# Mutations in a minibinder designed against a Chloroflexota protein

The target is an S-adenosyl-L-methionine hydroxide adenosyltransferase C-terminal domain-containing protein from a Chloroflexota bacterium.

Target sequence: MGFPLTDFGEVITSVTTLPLPQPYQAADGSVVGHIIHIDSFGNLITDIKSNDLPQARQAITIEAGEQLIFGLSRTYAEGSGLLALIGSDGYLEIALKEGNASVFLDAQVGDEVRIR

Starting binder sequence: SIAAELLEILKEAGGLDAEVAADRFIKLAEKIGNGTKVFESLISAIESFAESPERREIAKKLLELAKEIKKKYGGKYASENQLKRLEEVEKKLQ

In silico complex, binder last:
């Protein structure tokens, strides 16, 4: 056990977040990552970086919430329906154009995202 | 898993009769209990593959699968927006 701060004039704080699982390559060659954040629009932010993806970006298949997304969009405007793109921070994001991806997929932080 | 079974159907669609592929697809949709979720994966594949010259023929085969689902089941397994997208990608593939 760590040294938790007491409530007798000490601030009890936990600024240490538990480490999230890092993306890894599974035995079948797929990359497995996780949803780390869901923004206010319901977009899913993953821990998968641009460098974790195969070079043939338009040939990849993304599995999330038991559904499949084929290829990456360059922008939200380019895609339709359920889409995936690399966000401004360099992480793979999943969105539903004119909708809420987290609701559509019944997804939550910690759920797996698999790149095949 | 359901996603893995779906991917298998989509990969094999070029070799299957459209009606057979449609029946397998709907079986998965019934397992999930949300047919528009599963149809989203299908329409995503068609749209993506239609943008690739080397995958254009596969896109046409998947389009025939989607049209068979629409023909046999109407809008039961696809939203109005998804059916509109299907019409748009059909024009692109002509």
């Amino acid at each position: 056990m760590g040294f938790p701060l007491t409530d007798f004039g000490e601030v009890i704080t936990s600024v240490t977040t538990l480490p999230l699982p890092q993306p890894y390559q599974a035995a079948d060659g797929s990359v497995v990552g996780h949803i780390i954040h869901i923004d206010s629009f319901g977009n899913l932010i993953t821990d998968i970086k641009s460098n974790d993806l195969p070079q043939a970006r338009q040939a990849i298949t993304i599995e999330a919430g038991e559904q499949l997304i084929f290829g990456l969009s360059r922008t939200y405007a380019e895609g339709s329906g359920l889409l995936a793109l690399i966000g401004s921070d360099g992480y793979l994001e999943i969105a539903l154009k004119e909708g809420n991806a987290s609701v559509f997929l019944d997804a939550q932080v910690g759920d797996e995202v698999r790149i095949r | 898993s359901i996603a893995a079974e779906l991917l298998e159907i989509l990969k094999e669609a070029g070799g299957l009769d459209a009606e057979v592929a449609a029946d397998r697809f709907i079986k998965l949709a019934e397992k999930i209990g949300n047919g528009t979720k599963v149809f989203e994966s299908l329409i995503s594949a068609i749209e993506s593959f239609a943008e690739s010259p080397e995958r254009r023929e596969i896109a046409k085969k998947l389009l025939e699968l989607a049209k068979e689902i629409k023909k046999k089941y109407g809008g039961k397994y696809a939203s109005e927006n998804q059916l509109k997208r299907l019409e748009e990608v059909e024009k692109k593939l002509q």

All structures and effects on binding described here are computational predictions, not laboratory measurements.

## 1. V38N

Binder V38, in helix 3, only grazes Q67 on a target strand. Replacing it with asparagine is predicted to improve binding. N38 hydrogen-bonds to Q67, and pairing two amides probably suits this spot better than offering a nonpolar valine. The candidate becomes the parent sequence.

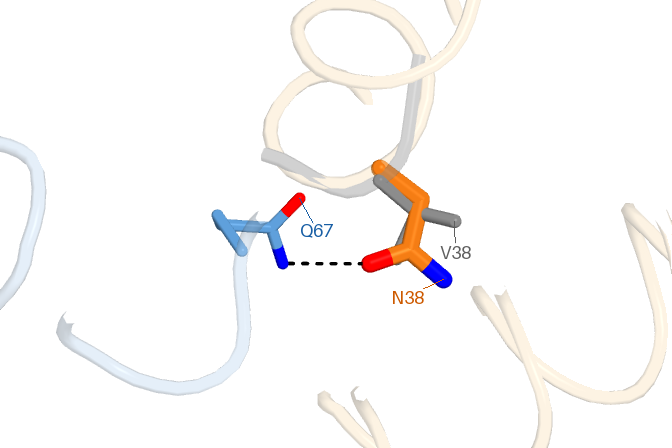
V38N beside target Q67, with the old side chain in gray, the new one in orange and target residues in blue. These views use one predicted model apiece and draw its polar contacts as dashes; a bond that most other predictions lack is treated as absent in the text.

## 2. D17P/K70V

Binder D17 lies in a loop and K70 in helix 4, and neither touches the target consistently. The candidate ranks about level with the parent sequence, which is retained. The new residues also stay off the interface, which may explain the tolerance.

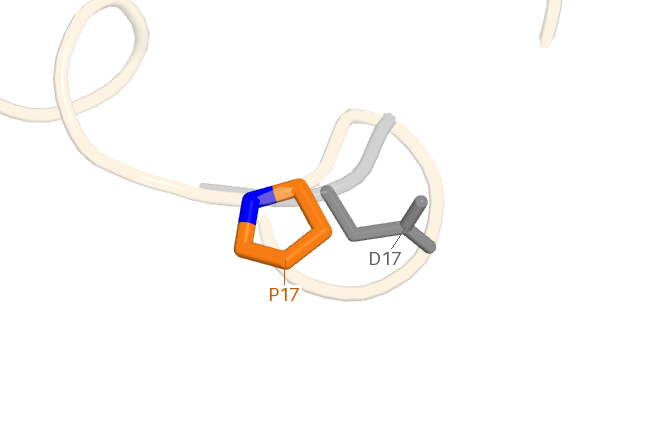
D17P, with no target residue near enough to draw.

## 3. L10I/S48N

Binder L10 (helix 1) and S48 (helix 3) both rest against target F70, and S48 also hydrogen-bonds to its backbone. The modelled interaction gets stronger, and both mutations are carried forward. I10 and N48 preserve those contacts, while N48 adds hydrogen bonds to the side chain and backbone of target Q58. The longer reach of its amide is a plausible cause, although the two mutations are not tested separately.

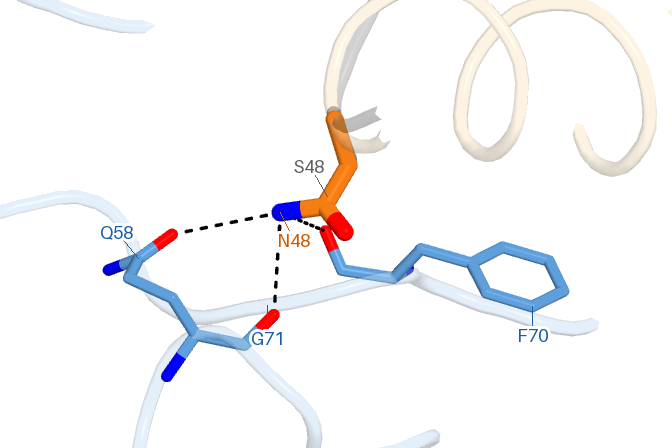
S48N with target Q58, F70 and G71.

## 4. S1K/L7N

At the binder's N-terminus, S1 brushes target E63 and E66, while L7 in helix 1 lies against target L68 and F70. This pair is predicted to impair binding severely and is discarded. K1 only skims E66, and N7 keeps L68 but loses F70. A polar amide probably covers this hydrophobic patch poorly, though S1K may contribute.

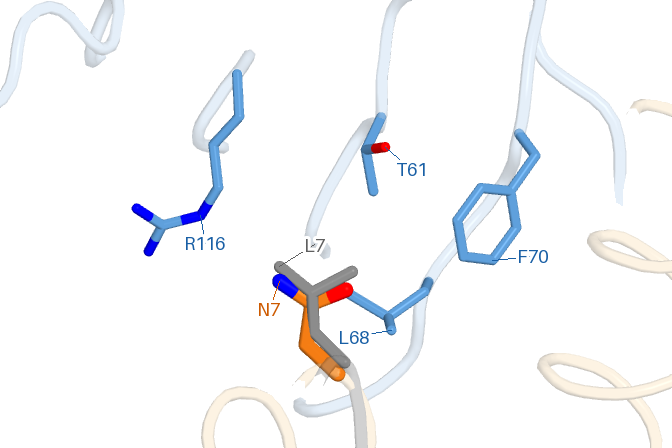
L7N with target T61, L68, F70 and R116.

## 5. S79T

Binder S79 is a loop residue without a stable target contact. Predicted binding is essentially unchanged, so the parent sequence stands. T79 has no such contact either, and its extra methyl group appears to matter little.

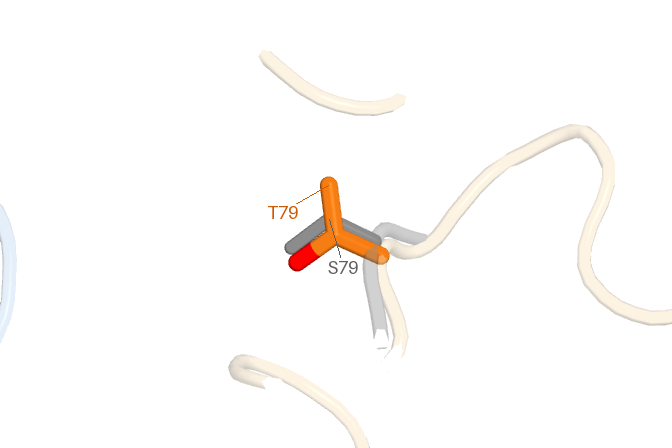
S79T, with no target residue within drawing range.

## 6. E40W

Binder E40, in helix 3, sits against target G81, L82 and F104 and hydrogen-bonds to the L82 backbone. The mutation is computed to be roughly neutral and is not adopted. W40 gives up L82 but contacts target G81, L96 and F104. Added nonpolar packing may offset the lost hydrogen bond.

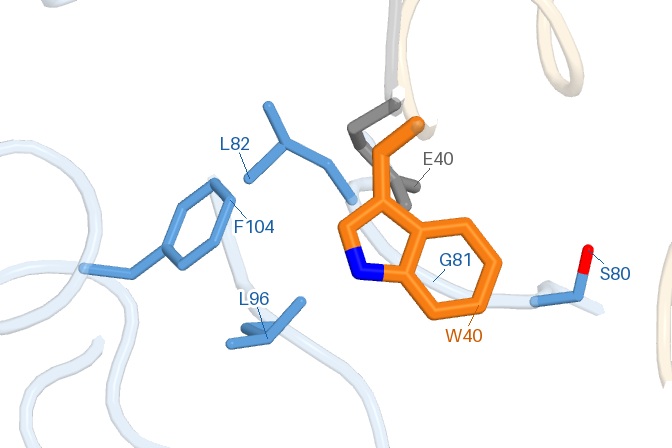
E40W with target S80, G81, L82, L96 and F104.

## 7. L7D/S41M

Binder L7 covers target L68 and F70. S41, in helix 3, hydrogen-bonds to target Q67 and the L68 backbone, and also packs against L68. The candidate ranks far lower and is dropped.

D7 trades its hydrophobic contacts for a salt bridge with target R116, and M41 touches Q67 and L68 without hydrogen bonding. Elsewhere, binder A3 gains contact with L68 and K37 gains a backbone hydrogen bond to Q67, but binder I2 loses its packing on target E66 and N38 its bond to Q67. The salt bridge apparently cannot repay the combined losses.

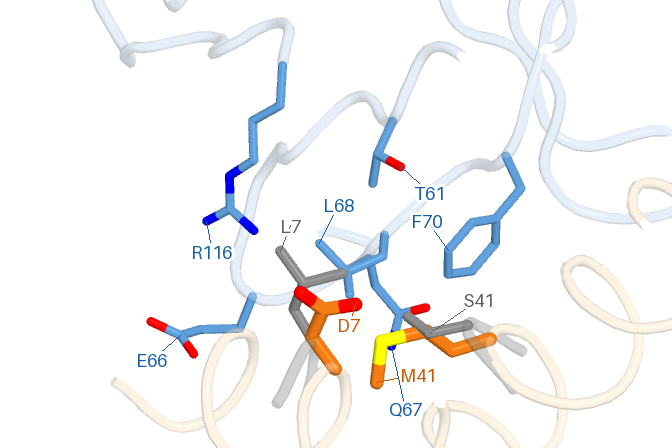
L7D and S41M with target T61, E66, Q67, L68, F70 and R116.

## 8. R24K/I43L

Neither binder R24 (helix 2) nor I43 (helix 3) makes a persistent target contact. By the model, this candidate is more likely to bind, and it becomes the parent sequence. K24 and L43 also remain clear of the target, so contacts do not explain the gain. An effect on the binder's own fold is possible.

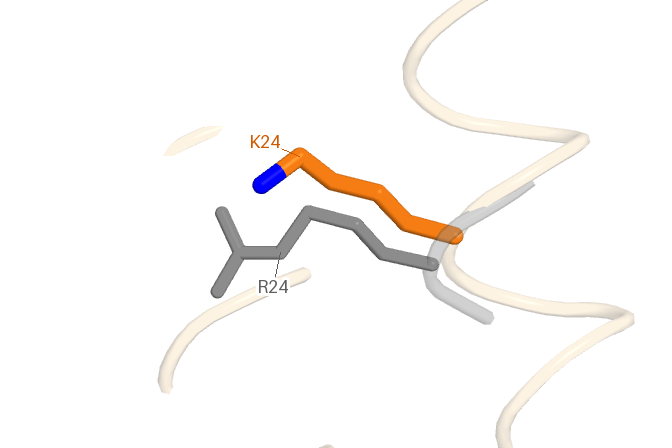
R24K, with no target residue close enough to show.

## 9. E40Y/S41I

Binder E40 and S41 hydrogen-bond to the backbones of target L82 and L68, respectively, and S41 also bonds to Q67. The mutations are computed to be highly unfavorable and are rejected. The model cannot place this binder reliably. Since position 40 accepts tryptophan, suspicion falls more on I41, which is branched and lacks serine's hydroxyl, but tyrosine is not cleared.

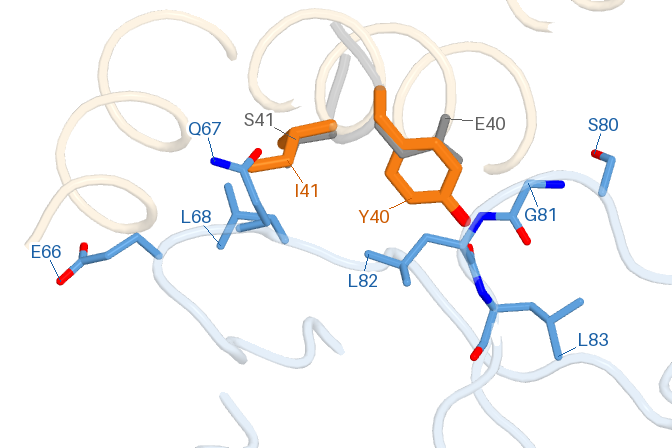
E40Y and S41I, superimposed on the parent sequence's pose, with target E66, Q67, L68, S80, G81, L82 and L83.

## 10. G14F/D17P

Binder G14, in helix 1, and loop residue D17 have no regular partners on the target. The modelled interaction gets much weaker, and the parent sequence is kept. Neither new residue engages the target, leaving no direct explanation in the contacts. D17P is tolerated in candidate 2, so a bulky ring in place of glycine may be disturbing the binder's fold, alone or together with the proline.

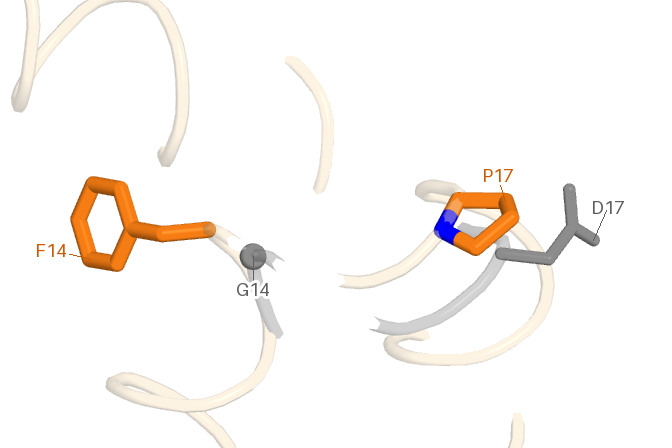
G14F and D17P, with no target residue near enough to appear.

## 11. E8Q

Binder E8 belongs to helix 1 but has no lasting target contact. The ranking hardly moves, and the mutation is left out. Q8 likewise stays away from the target, suggesting that this charge is dispensable.

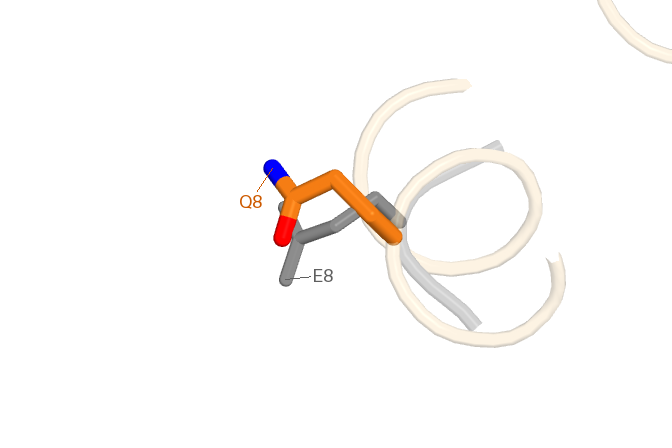
E8Q, with no target residue in drawing range.

## 12. L16E/L83Q

Binder L16 (a loop) and L83 (helix 5) both lie outside the interface. The candidate is far less likely to bind, by the model, and is set aside. No dependable binding orientation emerges. Interface contacts cannot account for this, but polar replacements may remove hydrophobic packing that holds the binder together.

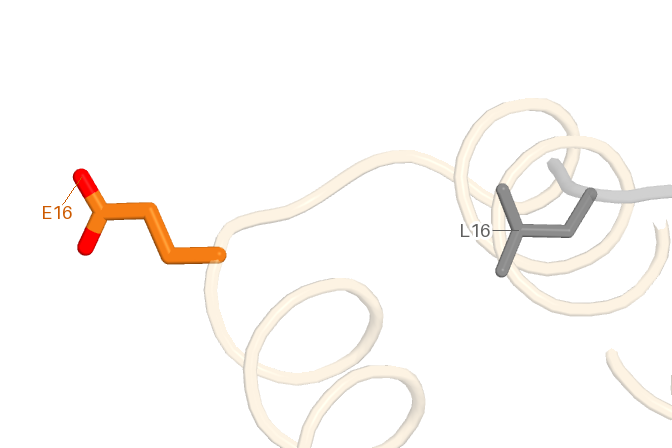
L16E, overlaid on the parent sequence's pose, with no target residue close enough to draw.

## 13. N38Y/S44L

In binder helix 3, N38 hydrogen-bonds to target Q67 and S44 to the backbone of target F70. A large loss of binding is predicted, so neither mutation is kept. The binder's position on the target becomes uncertain. Leucine's side chain cannot replace the serine hydrogen bond, and both larger residues may crowd the target strand.

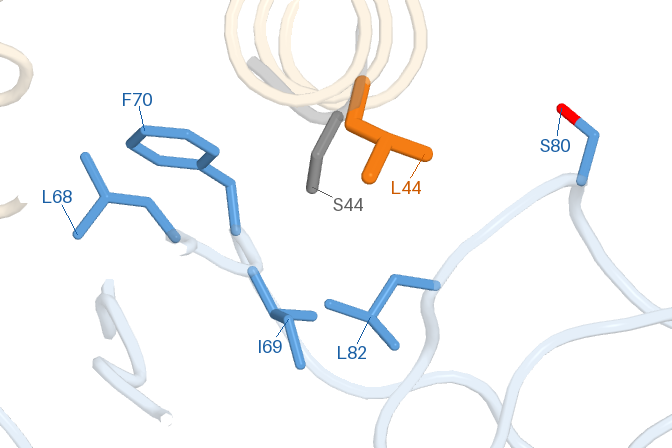
S44L with target L68, I69, F70, S80 and L82.

## 14. L6A/F49K

Binder L6 (helix 1) leans on target L68, and F49 (helix 3) on target F70. This candidate ranks well below the parent sequence, which remains in place. The prediction yields no trustworthy arrangement of the complex. Shortening one side chain and charging the other probably strips hydrophobic cover from L68 and F70.

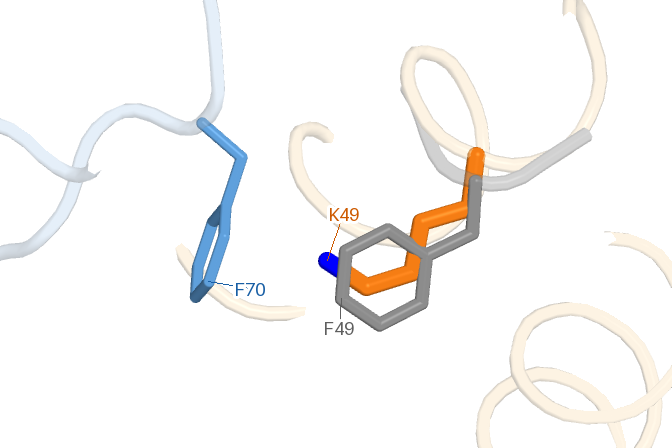
F49K, placed on the parent sequence's pose, with target F70.

## 15. N38Y/R55N

Binder N38 hydrogen-bonds to target Q67, and R55, in helix 4, to the backbone of target Q58. The modelled interaction weakens sharply, and the candidate is rejected.

Y38 only grazes target E66 and Q67, while N55 has no steady contact. Binder S44 and N48 lose their hydrogen bonds to the F70 and Q58 backbones, respectively, although binder K37 gains bonds to target Q67 and F104. The polar network appears to be disrupted. Both candidates containing Y38 fare poorly, but neither isolates it.

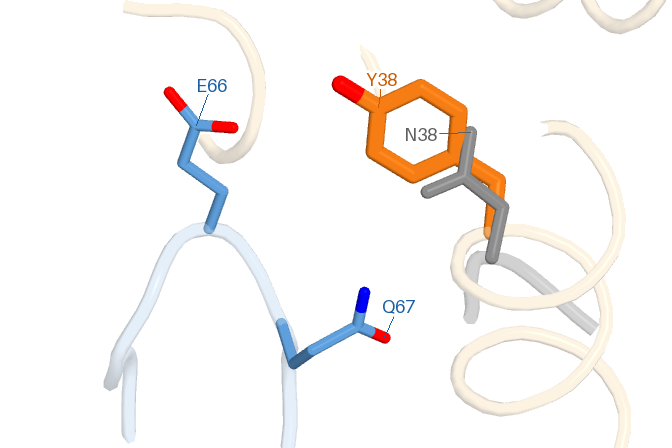
N38Y with target E66 and Q67.

## 16. A3N/F49M

Binder A3, in helix 1, fits against target E63 and E66 and hydrogen-bonds to E66 through its backbone, while F49 meets target F70. The pair is computed to be strongly unfavorable and is not carried forward.

N3 adds contact with target L68 and bonds to the Q67 backbone instead of E66, and M49 still touches F70. Binder K37 gains a hydrogen bond to target F104, and S44 gains contacts with target G81 and L82. However, binder E40 loses its packing on G81 and L82, and I2 its packing on E66. The larger N3 may shift the binder, or methionine may be a poor substitute for the aromatic ring.

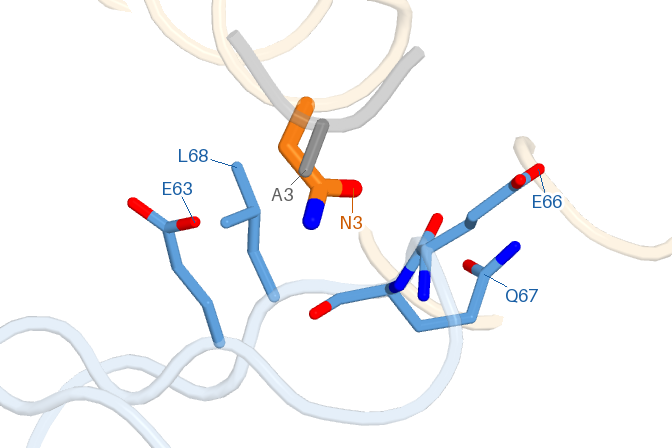
A3N with target E63, E66, Q67 and L68.

## What the predictions favor

The best design is candidate 8, carrying L10I/R24K/V38N/I43L/S48N. It ranks far above the starting binder, and its interface is predicted with confidence.

Final binder sequence: SIAAELLEIIKEAGGLDAEVAADKFIKLAEKIGNGTKNFESLLSAIENFAESPERREIAKKLLELAKEIKKKYGGKYASENQLKRLEEVEKKLQ

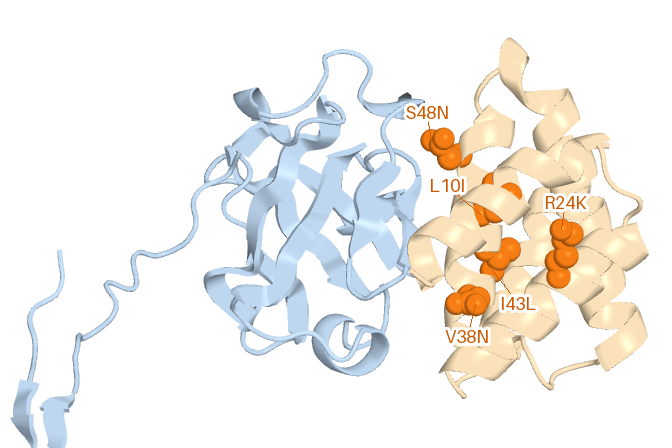
The final complex, with the target in pale blue, the binder in pale orange and side chains that differ from the start as orange spheres.

The predictions favor hydrophobic cover over target L68 and F70, supplied by binder L6, L7, I10, A45 and F49. Alongside it, they favor compact polar side chains on helix 3: N38 for target Q67, S41 for Q67 and the L68 backbone, S44 for the F70 backbone, and N48 for that backbone and Q58, which binder R55 also reaches.

Around this center, binder I2 and the small A3 meet target E66, K37 lies against target Q67, F104 and L105, and E47 and R85 contact target S80. Binder position 40 accepts either glutamate or tryptophan.

The changes to avoid are inferred from paired mutations, so individual blame is uncertain. The model disfavors candidates with polar or charged residues at binder position 7, bulky residues at 38, 41 or 44, or replacements for F49. Off the interface, it also favors keeping G14, L16 and L83, possibly because they support the binder's fold.